The target is a YHS domain-containing protein from Algisphaera agarilytica.

Target sequence: MTAPQALSQADGNVDKNGVAIKGYDPVAYFPDHGGEATKGKKDITAEYNGAVYRFASEANRDVFLSDPEAYAPAYGGWCAYAMADGKPVTVDPKRFEVHDGRLFLFYRDWFTDTLKPWQKDRDTLRDRADRAWSEIVEESEG

Starting minibinder sequence: SEEDIKIARELLKAMQEDEEAFKKWMPVAVRAQEEFKEEFGDEGTEEDFLEIFYRYLKKELSQ

Predicted structure:
Amino acid sequence: MTAPQALSQADGNVDKNGVAIKGYDPVAYFPDHGGEATKGKKDITAEYNGAVYRFASEANRDVFLSDPEAYAPAYGGWCAYAMADGKPVTVDPKRFEVHDGRLFLFYRDWFTDTLKPWQKDRDTLRDRADRAWSEIVEESEG
Amino acid sequence: SEEDIKIARELLKAMQEDEEAFKKWMPVAVRAQEEFKEEFGDEGTEEDFLEIFYRYLKKELSQ
Repeated sequence: MTAPQALSQADGNVDKNGVAIKGYDPVAYFPDHGGEATKGKKDITAEYNGAVYRFASEANRDVFLSDPEAYAPAYGGWCAYAMADGKPVTVDPKRFEVHDGRLFLFYRDWFTDTLKPWQKDRDTLRDRADRAWSEIVEESEG
Repeated sequence: SEEDIKIARELLKAMQEDEEAFKKWMPVAVRAQEEFKEEFGDEGTEEDFLEIFYRYLKKELSQ
């Protein structure tokens, strides 16, 4: 007898080992916990919704475990800007924004920084990204 | 070539100022960035990225 696995991780931005955020600590992004993109350690981990999160410290892992939904990245860790168009695009884990208690991650290359256009139209793009992500998750739950 | 790099650079710059161009060509840029990071990590140059971008751009245009 096996419980079904949570489906959100099947749609999330994880590597082949299920590691989210390319191993960056999801808690460290938040202002109360450093406010910086910080690499997690391989041996300090927790699983949430089928994704493996790494942490820079045991303290950060404890914070995450107290309320994982509060610290997990929006949209399964896909680029927030691209998710407004329903496109799962990978991110630069060093490019982020914490806004209204939510962690958003963004694509960046030598010429393009998707955080910039996101910030110019944040409320509209966030509403679109929320809807697009919900549809992706609902379709995978079938 | 130097001309290929110039073409790639001009398209990428134009994309930053034209939303329709941005949406059209961003998939090409994303694929190029993935290969760039796999090959060069944090030590590549702008021209390394542009060469990869141009190669994917040509592939997209030749259909």

All structures and outcomes here are computed predictions, untested by experiment.

## Candidate 1: M26T/D42E

M26T/D42E was predicted to be severely damaging. Binder M26, in helix 2, had rested against target Y107 and T112, while the binder's loop residue D42 had no regular partner. The variant could not be placed reliably on the target. Short, β-branched threonine may have lacked methionine's reach and suited the helix less well.

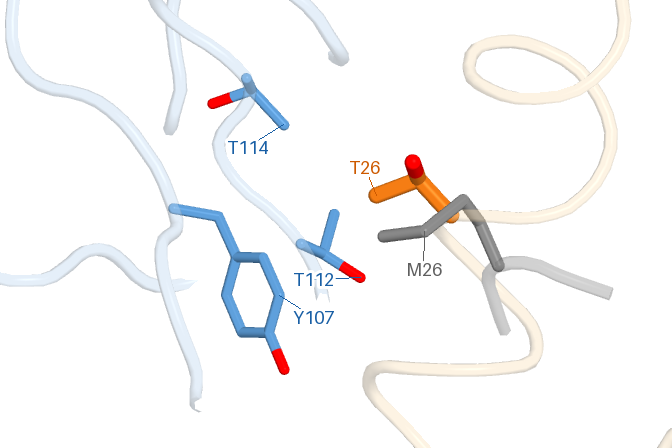
M26T beside target Y107, T112 and T114, with the old side chain gray, the new one orange and target residues blue. Here and below, any dashes link polar atoms that lie close in one sampled model; a bond that most other predictions lack is treated as absent in the text.

## Candidate 2: Q33M/E46Q

Q33M/E46Q, also made on the starting design, gave a predicted loss. Binder Q33, in helix 2, had touched target Y107 and D109 and hydrogen-bonded to the R108 backbone. Methionine, which cannot donate such a bond, lay against D109 and W110 instead. In helix 3, binder Q46 kept target W110 but lost F111. Either change could have contributed.

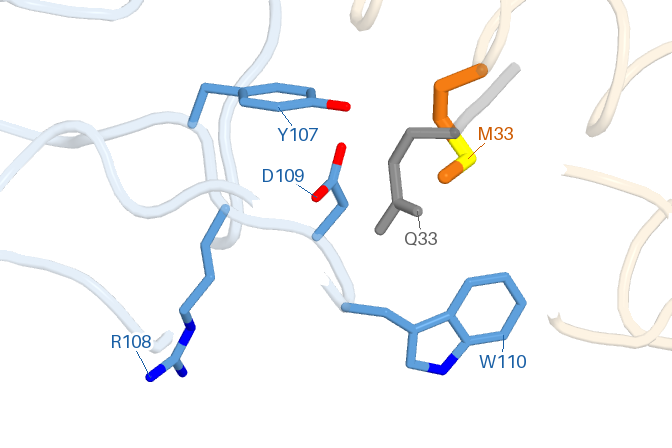
Q33M with target Y107, R108, D109 and W110.

## Candidate 3: L12P/Q16M

With L12P/Q16M, both in helix 1, the modelled interface deteriorated sharply. Binder P12 still met target F111, but M16 only grazed the target and lacked glutamine's hydrogen bond to T112. Proline also has no backbone amide hydrogen, so it may have destabilized the helix.

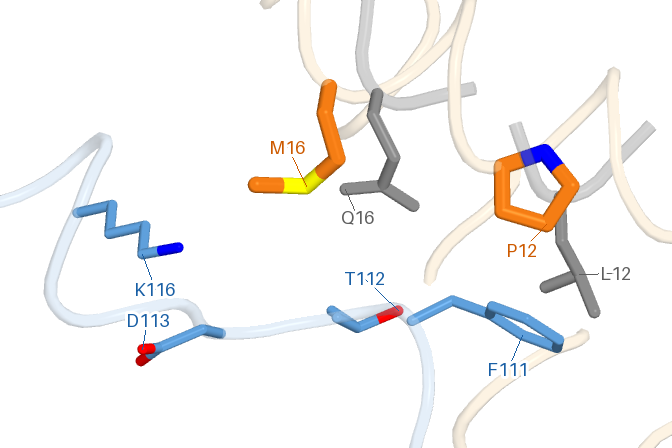
L12P/Q16M near target F111, T112, D113 and K116.

## Candidate 4: L12P/F36I

L12P/F36I produced a large predicted loss. Binder L12 had contacted target F111, and binder F36, in helix 2, the neighbouring W110. No dependable complex emerged for the variant. A helix-breaking proline and a smaller side chain at 36 plausibly weakened the surface holding these two rings.

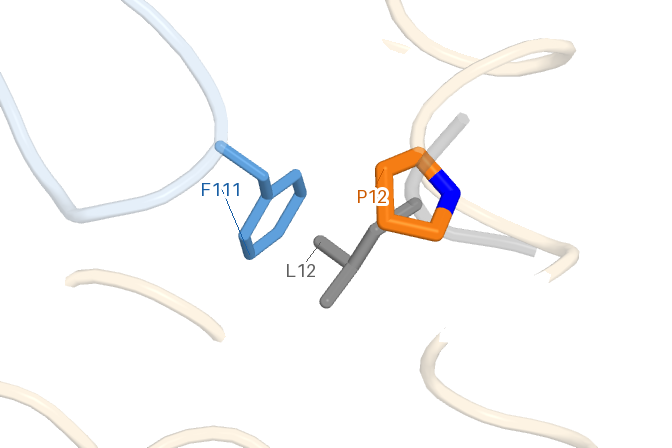
L12P next to target F111.

## Candidate 5: K13L/V30R

Predicted affinity decreased steeply with K13L/V30R. Binder K13, in helix 1, had lain against target F111, and binder V30, in helix 2, against target V89 and Y107. The new contacts were uncertain, but a long, charged arginine probably fitted poorly where a compact nonpolar residue had sat.

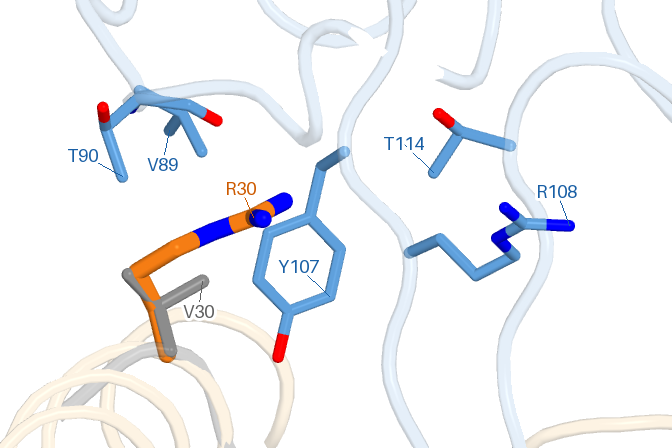
V30R, overlaid on the earlier design's pose, with target V89, T90, Y107, R108 and T114.

## Candidate 6: A29P/E46Q

A29P/E46Q was predicted to be highly damaging. Binder position 29 kept its backbone hydrogen bond to target Y107, and position 46 stayed against target W110 and F111. The contacts, which shifted only modestly elsewhere, do not explain the result. Strain from a proline within helix 2 is a possible cause.

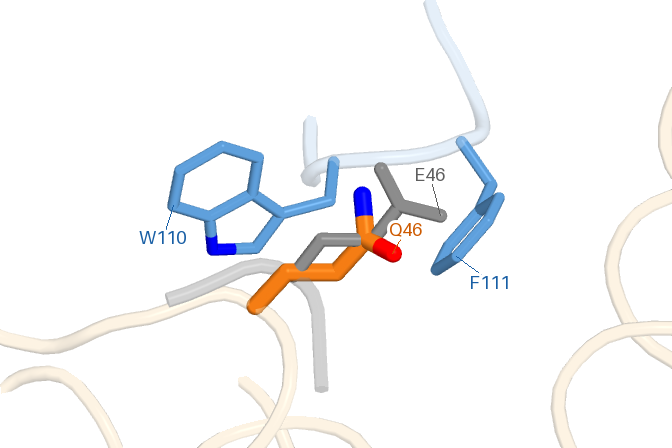
E46Q beside target W110 and F111.

## Candidate 7: L12E/Q33Y

L12E/Q33Y brought another large predicted loss. Binder E12 still touched target F111, placing a charge beside a nonpolar ring, which is usually costly. Binder Y33 retained target Y107 and D109 but not the hydrogen bond to R108. Helix 1 appeared to shift, since its L11 and M15 replaced R9 and K13 against F111, and Q16 lost its bond to target T112.

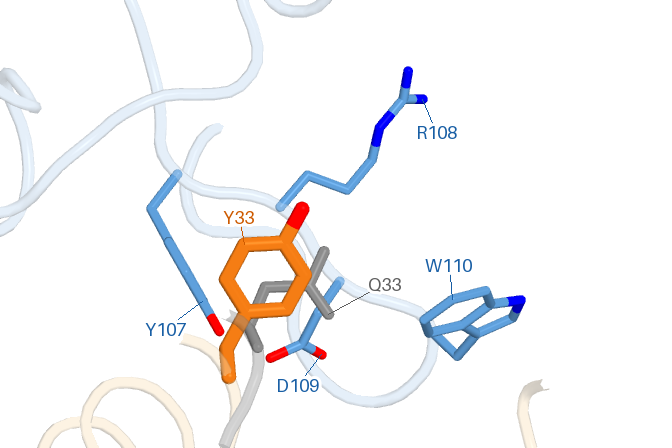
Q33Y with target Y107, R108, D109 and W110.

## Candidate 8: K23H/M26Y

K23H/M26Y, both in helix 2, was predicted to be advantageous. Binder K23 had sat near the similarly positive target R128, whereas H23 touched and hydrogen-bonded to target D85. Binder Y26 exchanged methionine's partners for target Y81, A82 and T114. Relief of repulsion, a new polar bond and a broad aromatic surface may all have helped, though the two substitutions cannot be credited separately.

Elsewhere, binder Q16 moved its hydrogen bond from target T112 to the D113 backbone, binder E19 reached target K120, and binder Q33 lost its bond to target R108. Both substitutions were carried forward in the new best design so far.

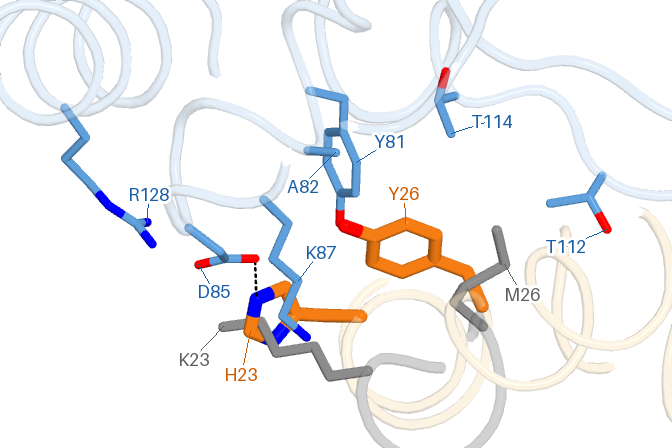
K23H/M26Y among target Y81, A82, D85, K87, T112, T114 and R128.

## Candidate 9: L12I/Y26Q

Against that design, L12I/Y26Q greatly decreased predicted affinity. Binder I12 maintained contact with target F111, but Q26 left target Y81, A82 and T114 and only brushed Y107, D109 and T112. Binder Q16 also released target D113. A flexible polar amide was probably a poor replacement for the tyrosine ring.

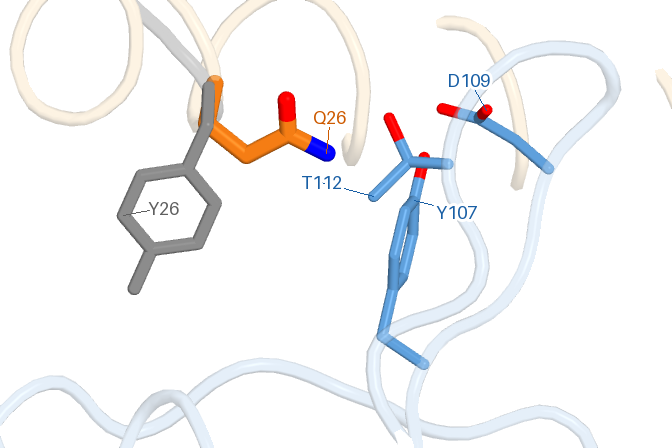
Y26Q, with the old binder overlaid on the new pose, near target Y107, D109 and T112.

## Candidate 10: F22H/H23R

The modelled interface deteriorated badly with F22H/H23R. Binder F22, in helix 2, had nestled among target Y81, T112, D113, T114 and P117, while H23 bonded to target D85. The variant had no trustworthy placement. Histidine may have been too small and polar for the phenylalanine site, and arginine may have restored repulsion from target R128.

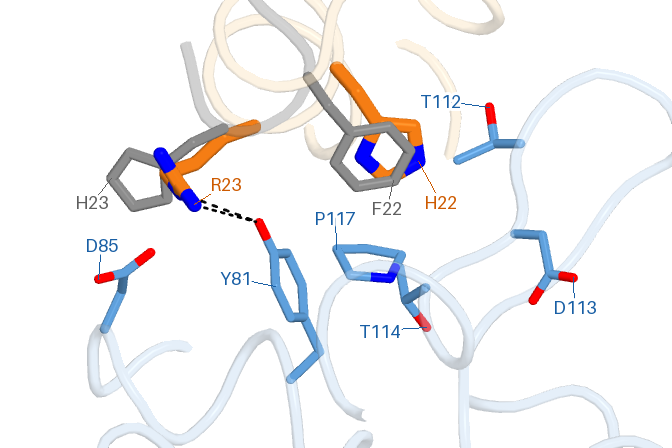
F22H/H23R with target Y81, D85, T112, D113, T114 and P117.

## Candidate 11: K13E/A29K

K13E/A29K was predicted to be severely damaging. Binder A29 had sat against target T112, its backbone bonded to Y107, and binder K13 had touched target F111. The prediction did not settle on a binding arrangement. Such a close approach at 29 probably left little room for lysine, although the charge reversal at 13 could also have mattered.

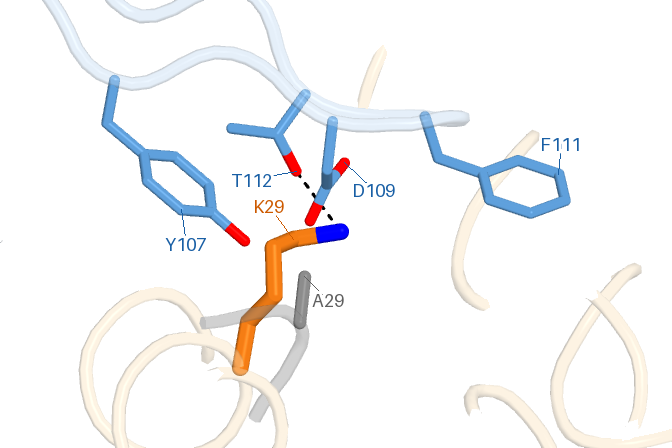
A29K near target Y107, D109, F111 and T112.

## Candidate 12: Y26L/T45N

A large predicted loss followed Y26L/T45N. Binder L26 kept target Y81 and T114 but traded A82 for Y107, while binder loop position 45 only skimmed target W110 before and after. The links from binder Q16 and E19 to target D113 and K120 disappeared. This suggests that hydrophobicity alone was insufficient at 26, though T45N may share responsibility.

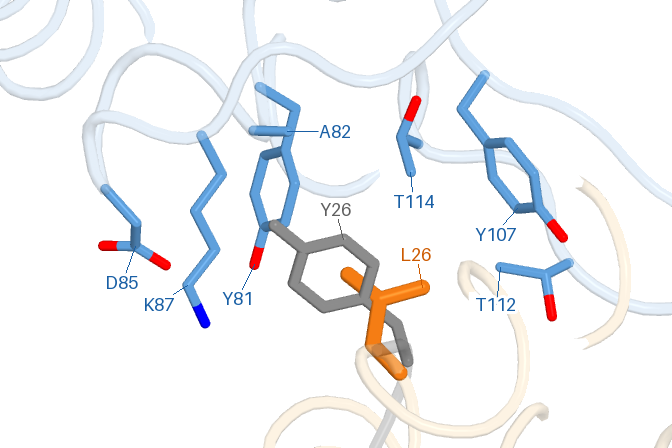
Y26L among target Y81, A82, Y107, T114 and their neighbours.

## Candidate 13: Q16R/F49Q

Q16R/F49Q decreased predicted affinity sharply. Binder R16 lost glutamine's hydrogen bond to target D113 and scarcely reached F111. In helix 3, binder F49 had spanned target D109, W110 and F111, but Q49 met only F111. Removing a polar anchor together with aromatic cover likely loosened the hold on this target loop.

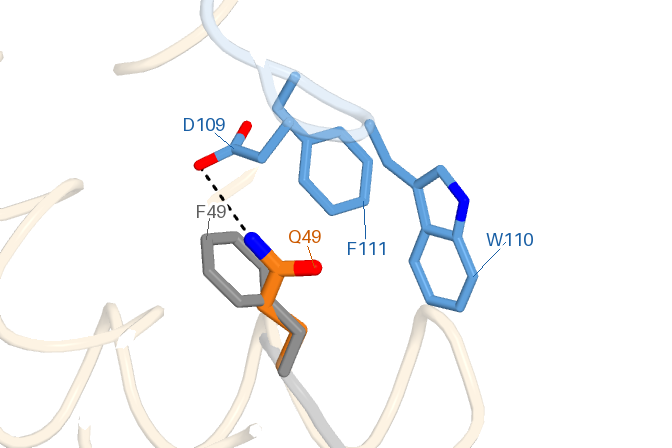
F49Q beside target D109, W110 and F111.

## Candidate 14: Q16D/Q33M

With Q16D/Q33M, the modelled interface deteriorated. Binder D16 gave up target D113 and found no lasting partner, while position 33 moved from target Y107 to D109. Aspartate is shorter than glutamine, lacks its hydrogen-bond donor and may have been repelled by D113.

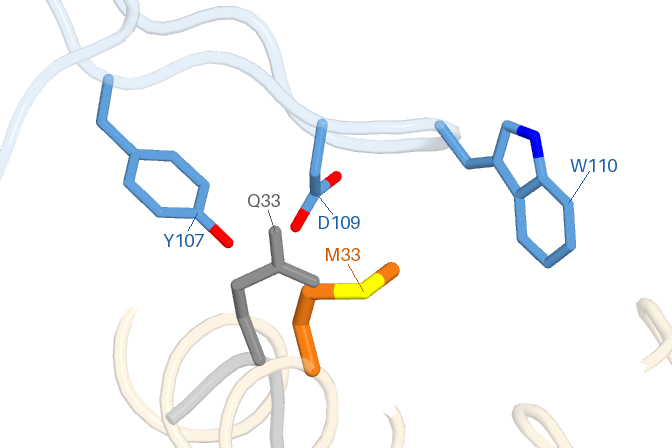
Q33M with target Y107, D109 and W110.

## Candidate 15: E46Q/F49Y

E46Q/F49Y gave a predicted gain. Both helix 3 positions remained against target W110 and F111, although binder Y49 no longer touched target D109. No contacts were gained, so they do not explain the improvement. A neutral amide and a retained aromatic ring may have suited this loop, perhaps by reducing negative charge near D109. E46Q had appeared in two predicted losses with other partners, so its own effect is unresolved. The pair was carried forward in the best design so far.

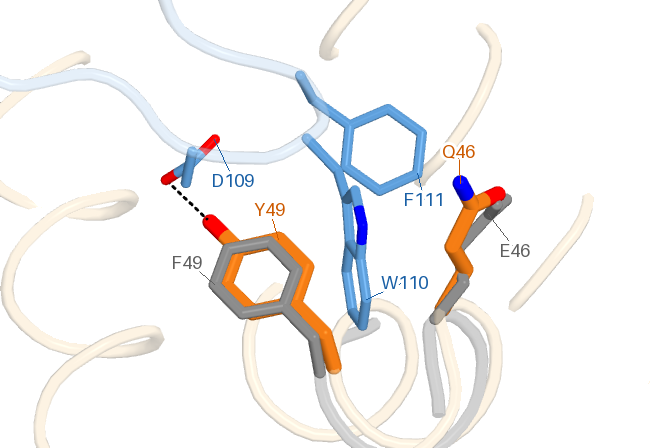
E46Q/F49Y beside target D109, W110 and F111.

## Candidate 16: Q46L/L50Q

On that background, Q46L/L50Q was predicted to be highly damaging. Binder L46 preserved the contacts with target W110 and F111, but Q50, also in helix 3, largely withdrew from F111. Binder Q16 lost target D113 as well. The leucine at 50 had probably supplied nonpolar cover that glutamine could not.

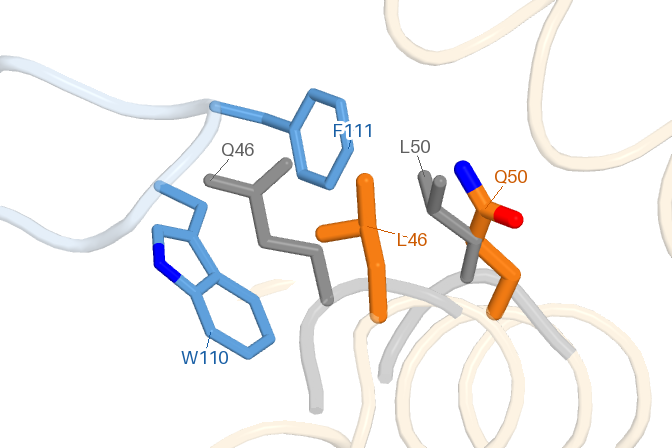
Q46L/L50Q with target W110 and F111.

## Candidate 17: L12Y/Y26F

L12Y/Y26F led to a large predicted loss. Binder Y12 kept target F111 and added a hydrogen bond to T112, while binder F26 added target Y107, T112 and T114 to Y81 and A82. However, binder Q16 and F22 both lost target D113. Extra bulk at 12 or the missing hydroxyl at 26 may have altered the fit in a way the added contacts could not offset.

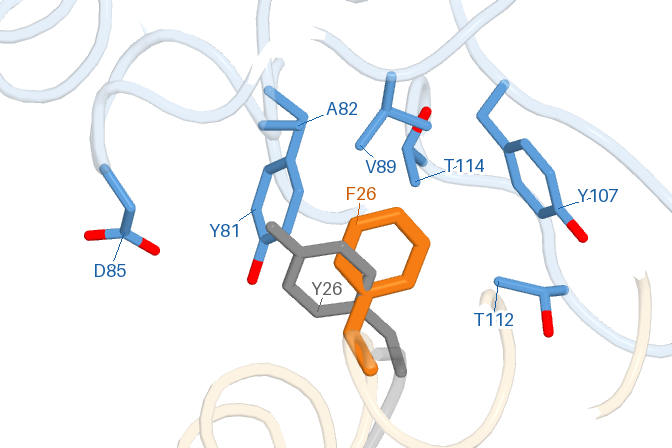
Y26F among target Y81, A82, D85, V89, Y107, T112 and T114.

## Candidate 18: L12I/E19R

Predicted affinity decreased with L12I/E19R. Binder E19, in helix 2, had formed a salt bridge with target K120, whereas R19 made only glancing contact with target P117, K120 and D121. Binder I12 stayed against target F111, and Q16 switched its hydrogen bond from the target's D113 backbone to that of F111. The broken charge pair is a plausible cause, though L12I may have contributed.

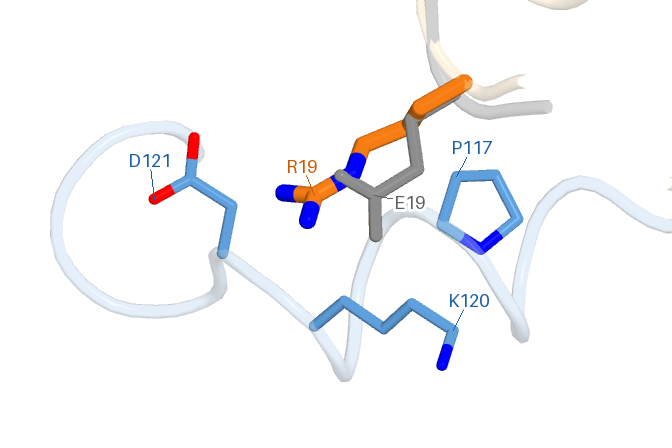
E19R near target P117, K120 and D121.

## The final design

Candidate 15, carrying K23H/M26Y/E46Q/F49Y, was the best overall, with a confidently modelled interface and a large predicted gain over the start.

Final sequence: SEEDIKIARELLKAMQEDEEAFHKWYPVAVRAQEEFKEEFGDEGTQEDYLEIFYRYLKKELSQ

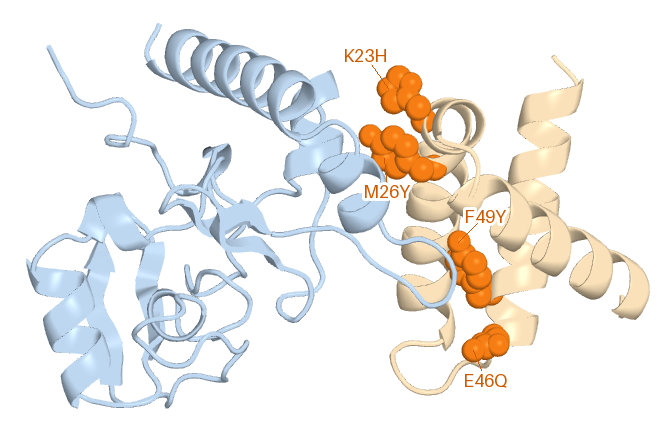
The final complex, with the target pale blue, the binder pale orange and the K23H/M26Y/E46Q/F49Y side chains as orange spheres.

## What this target wants from a binder

Because substitutions came in pairs, preferences at single positions are inferences. The predictions favored surrounding target W110 and F111 with uncharged, mostly nonpolar side chains from all three binder helices: leucines at 12 and 50, aromatic rings at 36 and 49, and glutamine at 46. Around target Y81, they favored binder F22 and Y26. Between these patches, small A29, compact V30 and polar Q33 on the binder fitted the target surface around Y107 and T112.

The favored polar links joined binder Q16 to the target D113 backbone, binder H23 to target D85, and binder E19 to target K120. The predictions argued against proline within the helices, positive charge at binder positions 19, 23, 29 and 30, replacing L12 or Q16, and exchanging the rings at 22, 26 and 49 or the leucine at 50 for polar residues with less nonpolar surface.